Designing a minibinder against RimP

The site on RimP, a ribosome maturation factor from Micrococcales, poses a mixed chemical problem. An exposed strand edge offers backbone hydrogen bonds, the helix beside it sets small nonpolar side chains among charged ones, and an acid-rich tail lies nearby. A binder has to pair with the strand and cover the nonpolar surface without leaving buried polar groups unsatisfied. All structures and outcomes here come from comparing computer predictions, and none is measured.

Target sequence: MSAQEKVAALLGPVVAAHSLVLDDVEVSAAGKRRLVRVTVDHRPHLGEDGWIASPTPALSLDDVADVSRGINDALDASDVLGAAPYVLEVSSPGVGRRLHEPRQFQRNVGRILQCRVEDTQVSGRILRAGGDAVVIDVAGTERLLSYAALDRPQIVVEFGAVKDGDDLDDIEPDNTDADNTEIDERN

Starting binder, 65 residues: MKRKYKIEKEIYEEDGQKWLAAFLVDEDGKLQYLKVRIPLDDDNEPHYEELFEKAVEQLRKFINQ

Here is the predicted structure of the unmutated complex.
Amino acid sequence: MSAQEKVAALLGPVVAAHSLVLDDVEVSAAGKRRLVRVTVDHRPHLGEDGWIASPTPALSLDDVADVSRGINDALDASDVLGAAPYVLEVSSPGVGRRLHEPRQFQRNVGRILQCRVEDTQVSGRILRAGGDAVVIDVAGTERLLSYAALDRPQIVVEFGAVKDGDDLDDIEPDNTDADNTEIDERN
Amino acid sequence: MKRKYKIEKEIYEEDGQKWLAAFLVDEDGKLQYLKVRIPLDDDNEPHYEELFEKAVEQLRKFINQ
Repeated sequence: MSAQEKVAALLGPVVAAHSLVLDDVEVSAAGKRRLVRVTVDHRPHLGEDGWIASPTPALSLDDVADVSRGINDALDASDVLGAAPYVLEVSSPGVGRRLHEPRQFQRNVGRILQCRVEDTQVSGRILRAGGDAVVIDVAGTERLLSYAALDRPQIVVEFGAVKDGDDLDDIEPDNTDADNTEIDERN
Repeated sequence: MKRKYKIEKEIYEEDGQKWLAAFLVDEDGKLQYLKVRIPLDDDNEPHYEELFEKAVEQLRKFINQ
């Protein structure tokens, strides 16, 4: 059983106790330390037809911090990772993430999907998502797209450049701390 | 005896996604114990300082427990 499988089995009940779902676990090597990355999310609510047509609420940073205490306690009390030192990262899913599974489409109802269909770029807001297909709004027209027909689907970030009428290019990186408050901890 | 920890905050970009992140690090800042993060988007960008404040309160429970 891999370290990722052992950690996932340990953490599933912990995350469920916070009314969340365990979306992903990744255990990787970073020099002499391991990085344990845990992705958590809200449980989607299926509609009567098995489709989700309502956006899943976003996790706040304090919700992620709250569950991270339970995750940390469970890992500390267990030998699943052995004695090797590790760094824990607990995250909600990213917005621009590539989509691979039906539940990832379902969690992103209300967001913009970008993909290719028969070598043509298609972009539209997800109106609803089921087990095998998604419906998106492309310029006011609904399109039903089978997941099997999608190439490189991902969610597109919608903020910044559209909202204030100026492109990000007009914002000087050093003016209002384009790089402010980031502490780059190398290694 | 309680360990001395620092809580640090960061907004950073990874793979085209901006993140709001908070860290629990040792007193010297050399060892990161925990990072928590969520995406920064249009809905939460106006409120990011409040999100950090709430996350810091949750992370302080690591120190005070």

The binder's third strand runs along target Leu88 to Ser92, making backbone hydrogen bonds through Tyr33, Lys35 and Arg37. Binder Leu34, Val36 and Ile38 face the region of target Ser60 to Ser68, and the binder's helix lies against the target's from Leu61 to Asn72. Each mutant is compared with the template, meaning the best design so far, which is initially this starting binder. Replacements always refer to binder positions.

The first mutant combines Q17H, R37Q, D42N and Q65E. Binder Arg37 pairs with the target strand, forms a salt bridge with its Glu89 and hydrogen-bonds to its Ser91, though it also sits near the target's own Arg37. Binder Gln17 and Asp42 bond to the backbone of target Val95 and Gly160 respectively, and Gln65 grazes target Arg69. The mutant ranks far worse, with no reliable binding mode. Glutamine cannot form the salt bridge, a plausible cost that is not separable from the other changes.

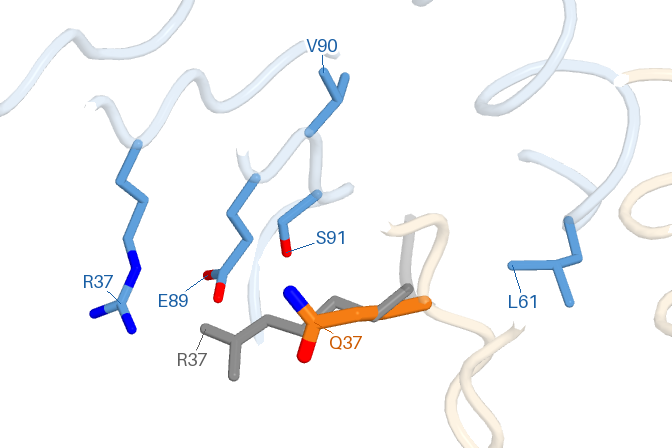
R37Q laid onto the template's pose near target Arg37, Glu89 and Ser91, with the old side chain gray, the new one orange and target residues blue. These views use one predicted model apiece and draw its polar contacts as dashes; the description keeps to bonds found in a majority of the models.

The next mutant carries L31R, D42E, Q58M and Q65Y. In the binder's loops, Leu31 touches target Arg33, Asp42 bonds to target Gly160, and Gln65 skims target Arg69. Its helical Gln58 rests on target Asp62, Ala65 and Asp66. The set is predicted to be strongly deleterious, and the model cannot place the binder with confidence. Arginine may repel target Arg33, while methionine would put a nonpolar group between acids.

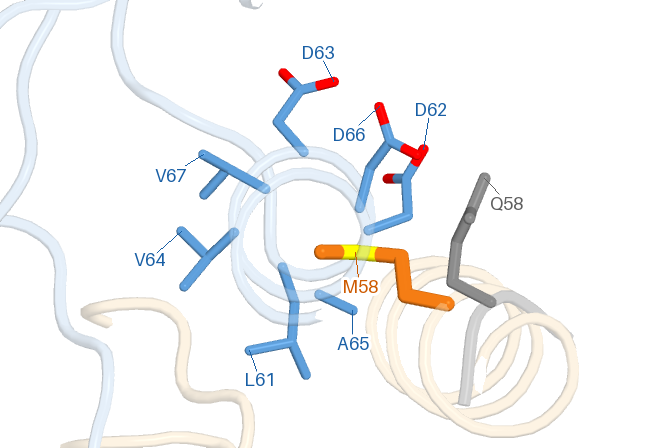
Q58M superimposed on the template's pose, beside target Asp62, Ala65 and Asp66.

Q32R and F62A alter a loop glutamine lying on target Val87 and a helical phenylalanine covering target Arg69 and Asn72. This pair ranks much worse and yields no dependable pose. Alanine probably leaves that end of the target helix uncovered, although the added charge could also contribute.

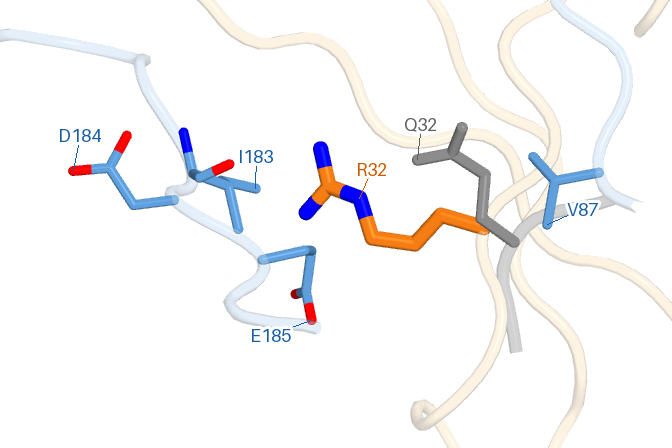
Q32R laid onto the template's pose, with target Val87 and Ile183 to Glu185.

E10R and Y12F lie in the binder's first strand, where Glu10 contacts target Ile183 and Tyr12 has no consistent partner. The mutant ranks far below the template. It adopts a different pose, in which both new residues only brush target Asp184. Positive charge might seem suited to the acidic tail, but this arginine finds no salt bridge.

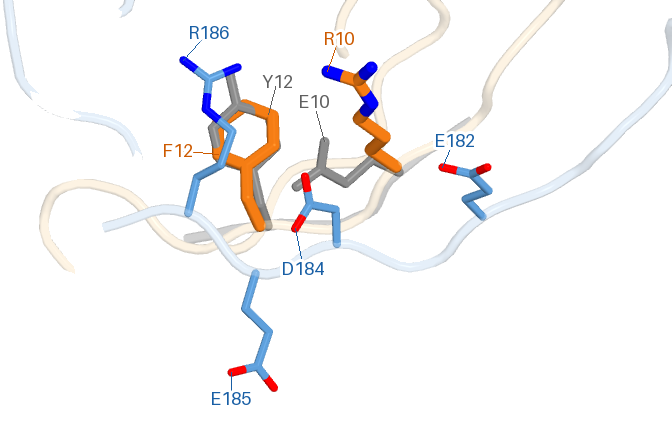
E10R and Y12F near target Glu182, Asp184 and Glu185, with the old binder laid onto the new pose.

E10Y and L20Y put tyrosines in place of the glutamate against target Ile183 and a second-strand leucine that scarcely reaches target Leu61. The predicted effect is severely deleterious, leaving the binder's position uncertain. A larger ring at position 20 may disturb the binder's own packing.

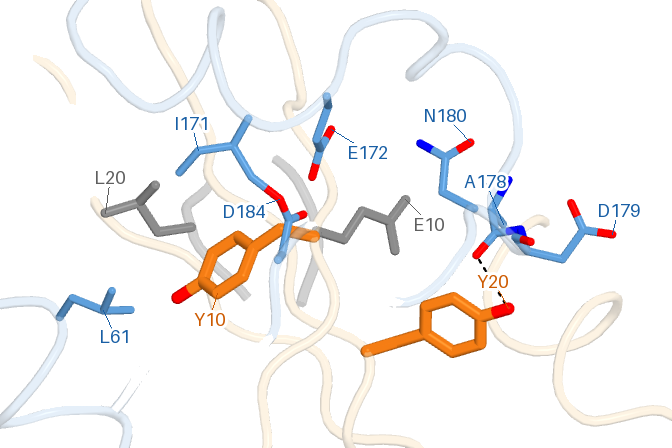
E10Y and L20Y, with target Leu61, Ile171 and Asp184 among the residues drawn.

Y12W and Q65R change a strand tyrosine with no lasting target contact and the terminal glutamine at the edge of target Arg69. The mutant ranks far worse, and no convincing complex emerges. Repulsion between the arginines is possible, but such marginal contacts explain little of so large a loss.

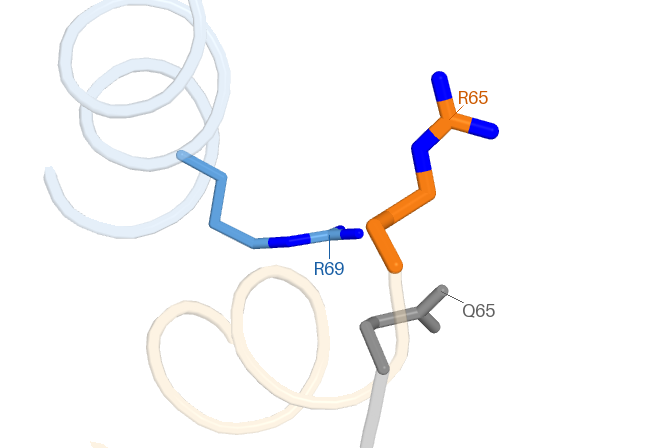
Q65R placed on the template's pose, next to target Arg69.

I11S and P39M replace a first-strand isoleucine without a steady partner and the third-strand proline that sits on target Gly94. Together they are predicted to be highly deleterious, with no trustworthy pose. Glycine allows close approach, which a compact, rigid proline may exploit better than a long methionine. Serine also favors strands less than isoleucine does.

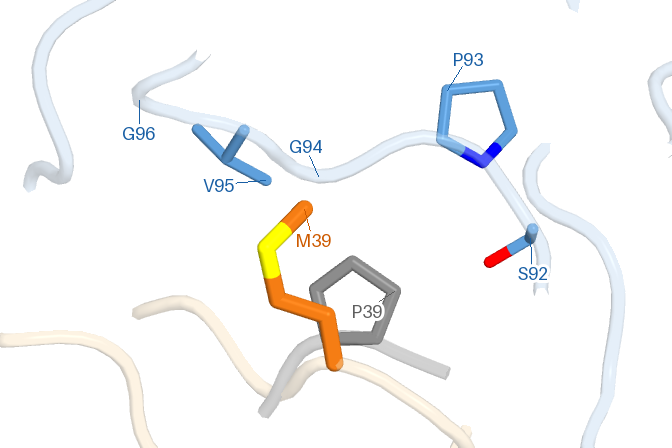
P39M laid onto the template's pose, along target Ser92 to Gly96.

Another mutant brings together E10R, W19I, I38F and E45H. Binder Glu10 touches target Ile183, Trp19 lies over target Gly94, and Ile38 meets target Ser60 and Leu61, while the binder's loop residue Glu45 has no regular contact. It ranks much worse and cannot be docked reliably. Losing the flat indole over the glycine and crowding position 38 are both credible causes.

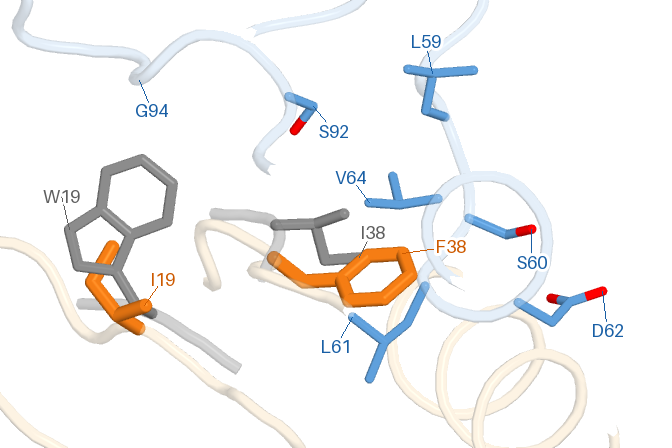
I38F and W19I superimposed on the template's pose, with target Ser60, Leu61 and Gly94.

F52Y and F62Q act on the binder's helix, where Phe52 presses on target Leu61 and Phe62 on target Arg69 and Asn72. The result ranks far worse. In a shifted pose, Tyr52 hardly reaches target Leu61, and Gln62 keeps target Arg69 and bonds to Ser68 but loses Asn72. Binder Asp41 gains a salt bridge to target Arg111, and binder Leu51 meets target Ser60. These gains apparently cannot offset the weaker nonpolar packing.

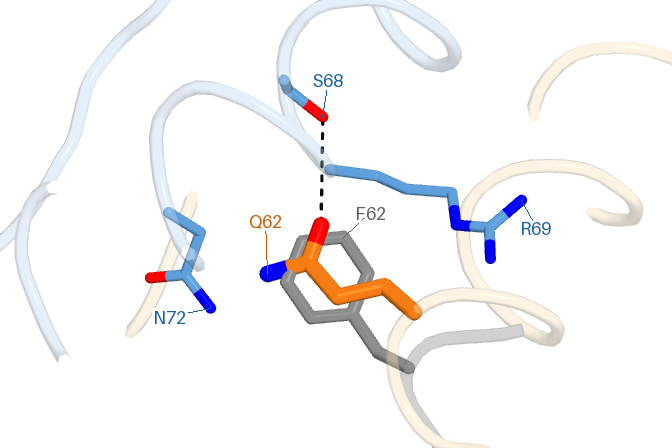
F62Q beside target Ser68, Arg69 and Asn72, with the old binder laid onto the new pose.

E8D, I11V and E13D shorten side chains in the first strand and are joined by I38F. Binder Glu8 sits near the like-charged target Glu185, Ile11 and Glu13 have no stable partners, and Ile38 contacts target Ser60 and Leu61. The combination is predicted to be very deleterious, giving no credible pose. Aspartate is a poor strand former, and the recurrence of I38F in a losing mutant suggests, without proving, that the ring fits badly.

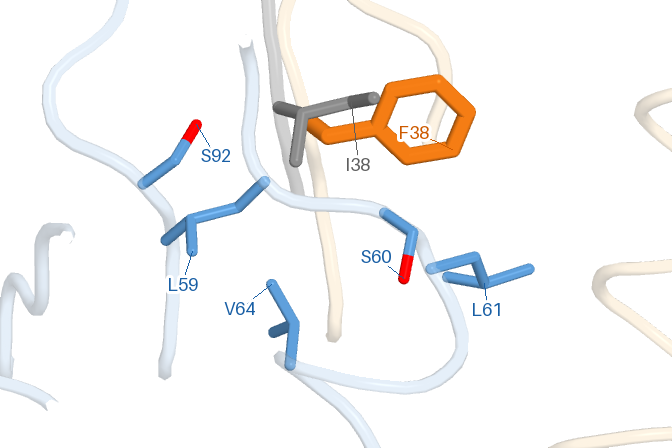
I38F with target Leu59, Ser60, Leu61, Val64 and Ser92.

E13D appears again with P39D, changing a glutamate with no steady contact and the proline on target Gly94. The mutant falls far down the ranking and has no well-defined placement. A carboxylate against this largely uncharged loop would probably shed water without compensation.

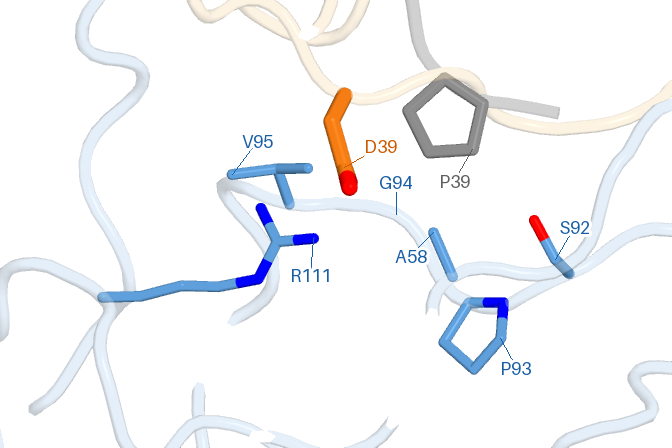
P39D laid onto the template's pose, near target Pro93, Gly94, Val95 and Arg111.

L34K and F62W affect the strand leucine nestled against target Ser68 and Leu88 and the phenylalanine over target Arg69 and Asn72. They are predicted to be sharply deleterious, and the pose is unresolved. Lysine would bring charge into nonpolar packing, and tryptophan may be too bulky between the helices.

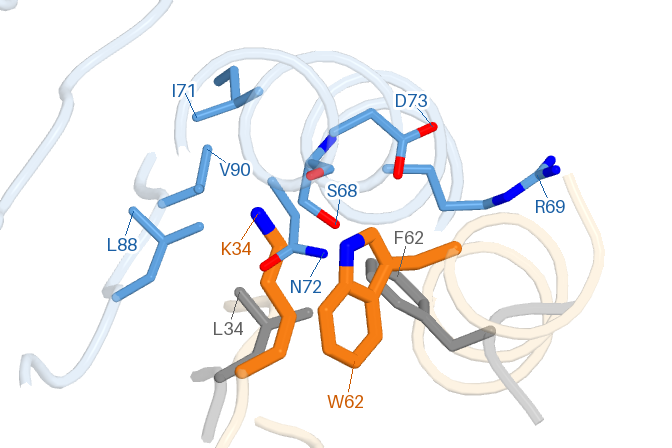
F62W and L34K placed on the template's pose, with target Ser68, Arg69, Asn72 and Leu88.

Q32A and E45D trim two loop residues, the glutamine on target Val87 and a glutamate lacking a regular partner. This mutant ranks far worse, without a reliable pose. Alanine would cover less of the valine, though that alone hardly explains the size of the effect.

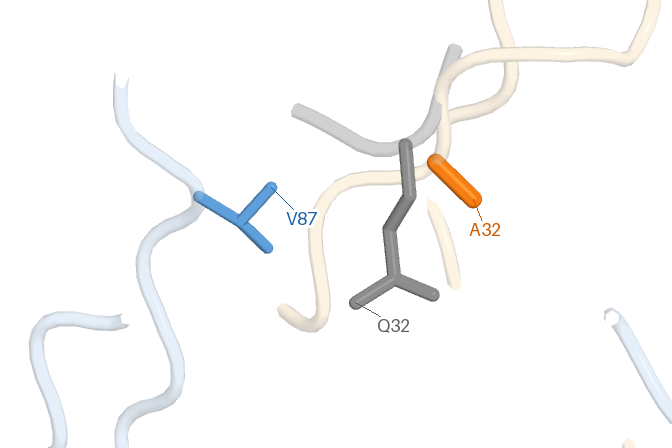
Q32A laid onto the template's pose, beside target Val87.

Y33K and F62M replace the strand tyrosine whose backbone bonds to target Leu88 and the phenylalanine on target Arg69 and Asn72. The pair is predicted to be beneficial and becomes the template. The pose shifts, Lys33 retains the backbone bond, Met62 retains the phenylalanine's partners, and binder Leu51 now reaches target Ser60. Flexible, nonpolar methionine may fit here better than small alanine, polar glutamine or the rigid rings, and lysine suits an acidic target. Neither replacement is tested alone, so the credit cannot be divided.

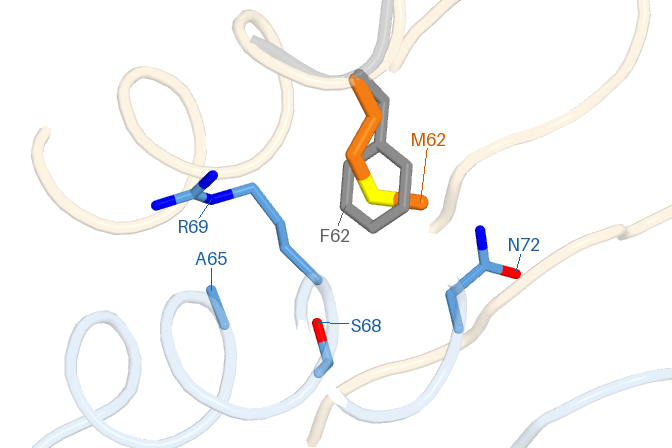
F62M with target Ala65, Ser68, Arg69 and Asn72.

On this template come M1F, D42E, D43Y and L51E. Binder Met1, Asp42 and Asp43, all in loops, have no steady contacts in this pose, and the helical Leu51 leans on target Ser60. The mutant ranks better, and all four replacements are carried forward. With another shift in pose, Glu51 keeps the contact with target Ser60 and bonds to the backbone of target Leu61. Binder Glu42 forms a salt bridge with target Arg111, despite the nearby target Glu158. Binder Phe1 meets target Glu185, and Tyr43 lightly touches target Pro55 and Arg111. Elsewhere, binder Glu45 settles on target Phe159 and binder Gln58 bonds to target Asp62.

The new polar pairings are a likely source of the gain, since an acid is well suited to both an arginine and a backbone amide near the start of a helix. D42E also occurs in an earlier losing mutant, so any benefit from it may depend on the pose and the accompanying replacements.

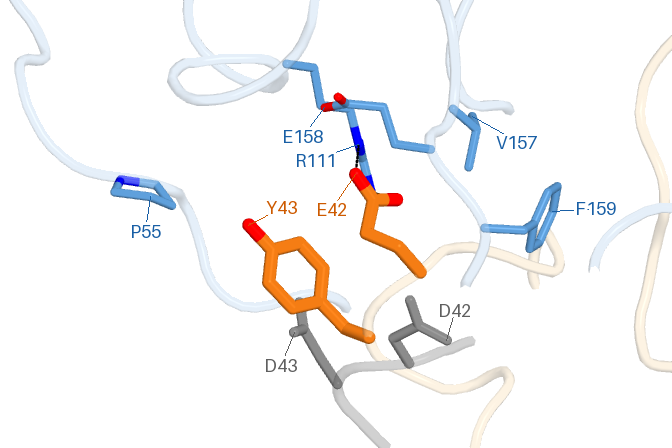
D42E and D43Y near target Pro55, Arg111, Glu158 and Phe159.

K9L and L59Y change a first-strand lysine that now lies on target Pro173 and a helical leucine only just touching target Ala65 and Ser68. They are predicted to be strongly deleterious, and the template stands. Leu9 makes only glancing contact with target Ile171, Pro173 and Asn175, and Tyr59 engages the helix no more than leucine does. Removing positive charge beside the acidic tail may hurt, as may fitting a ring into the binder's helix packing.

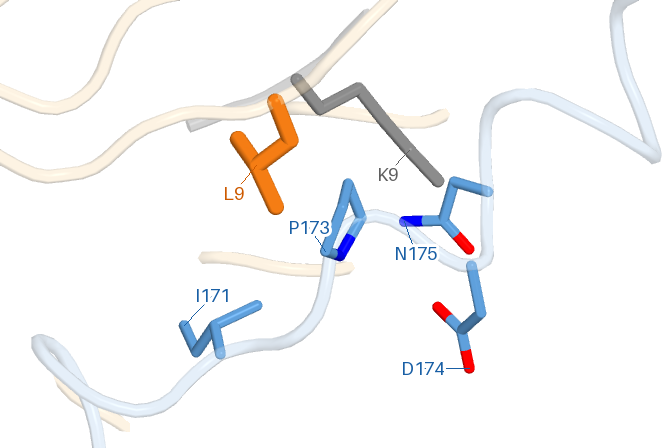
K9L with target Ile171, Pro173, Asp174 and Asn175.

The best design overall therefore carries M1F, Y33K, D42E, D43Y, L51E and F62M. It ranks far better than the start and has a confidently predicted interface, in which binder Lys33 also forms a salt bridge with target Asp76.

Final sequence: FKRKYKIEKEIYEEDGQKWLAAFLVDEDGKLQKLKVRIPLDEYNEPHYEEEFEKAVEQLRKMINQ

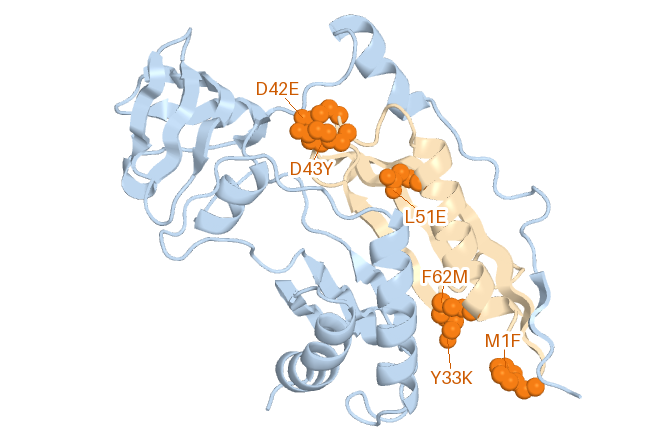
The whole final complex, with the target pale blue, the binder pale orange and the side chains that differ from the start as orange spheres.

The predictions favor a binder that pairs with target Leu88 to Ser92 through positions 33, 35 and 37, with basic side chains there to meet target Asp76 and Glu89. Between them, aliphatic Leu34, Val36 and Ile38 cover target Leu61, Val64, Ala65 and Leu88, while binder Trp19 and Pro39 lie close over target Gly94. The binder's helix does best with phenylalanine at 52 against target Leu61, glutamine at 58 bonding to target Asp62 and Arg69, and methionine at 62 on target Arg69 and Asn72. At the rim, the favored design has acids at 41 and 42 facing target Arg111 and glutamate at 51 facing the backbone of target Leu61.

The predictions argue against charge at binder positions 34 and 39, larger rings at 38 and 59, losing the arginine at 37, and reworking the first strand's contacts with the acidic tail. Because every mutant combines replacements, these are provisional preferences for individual positions.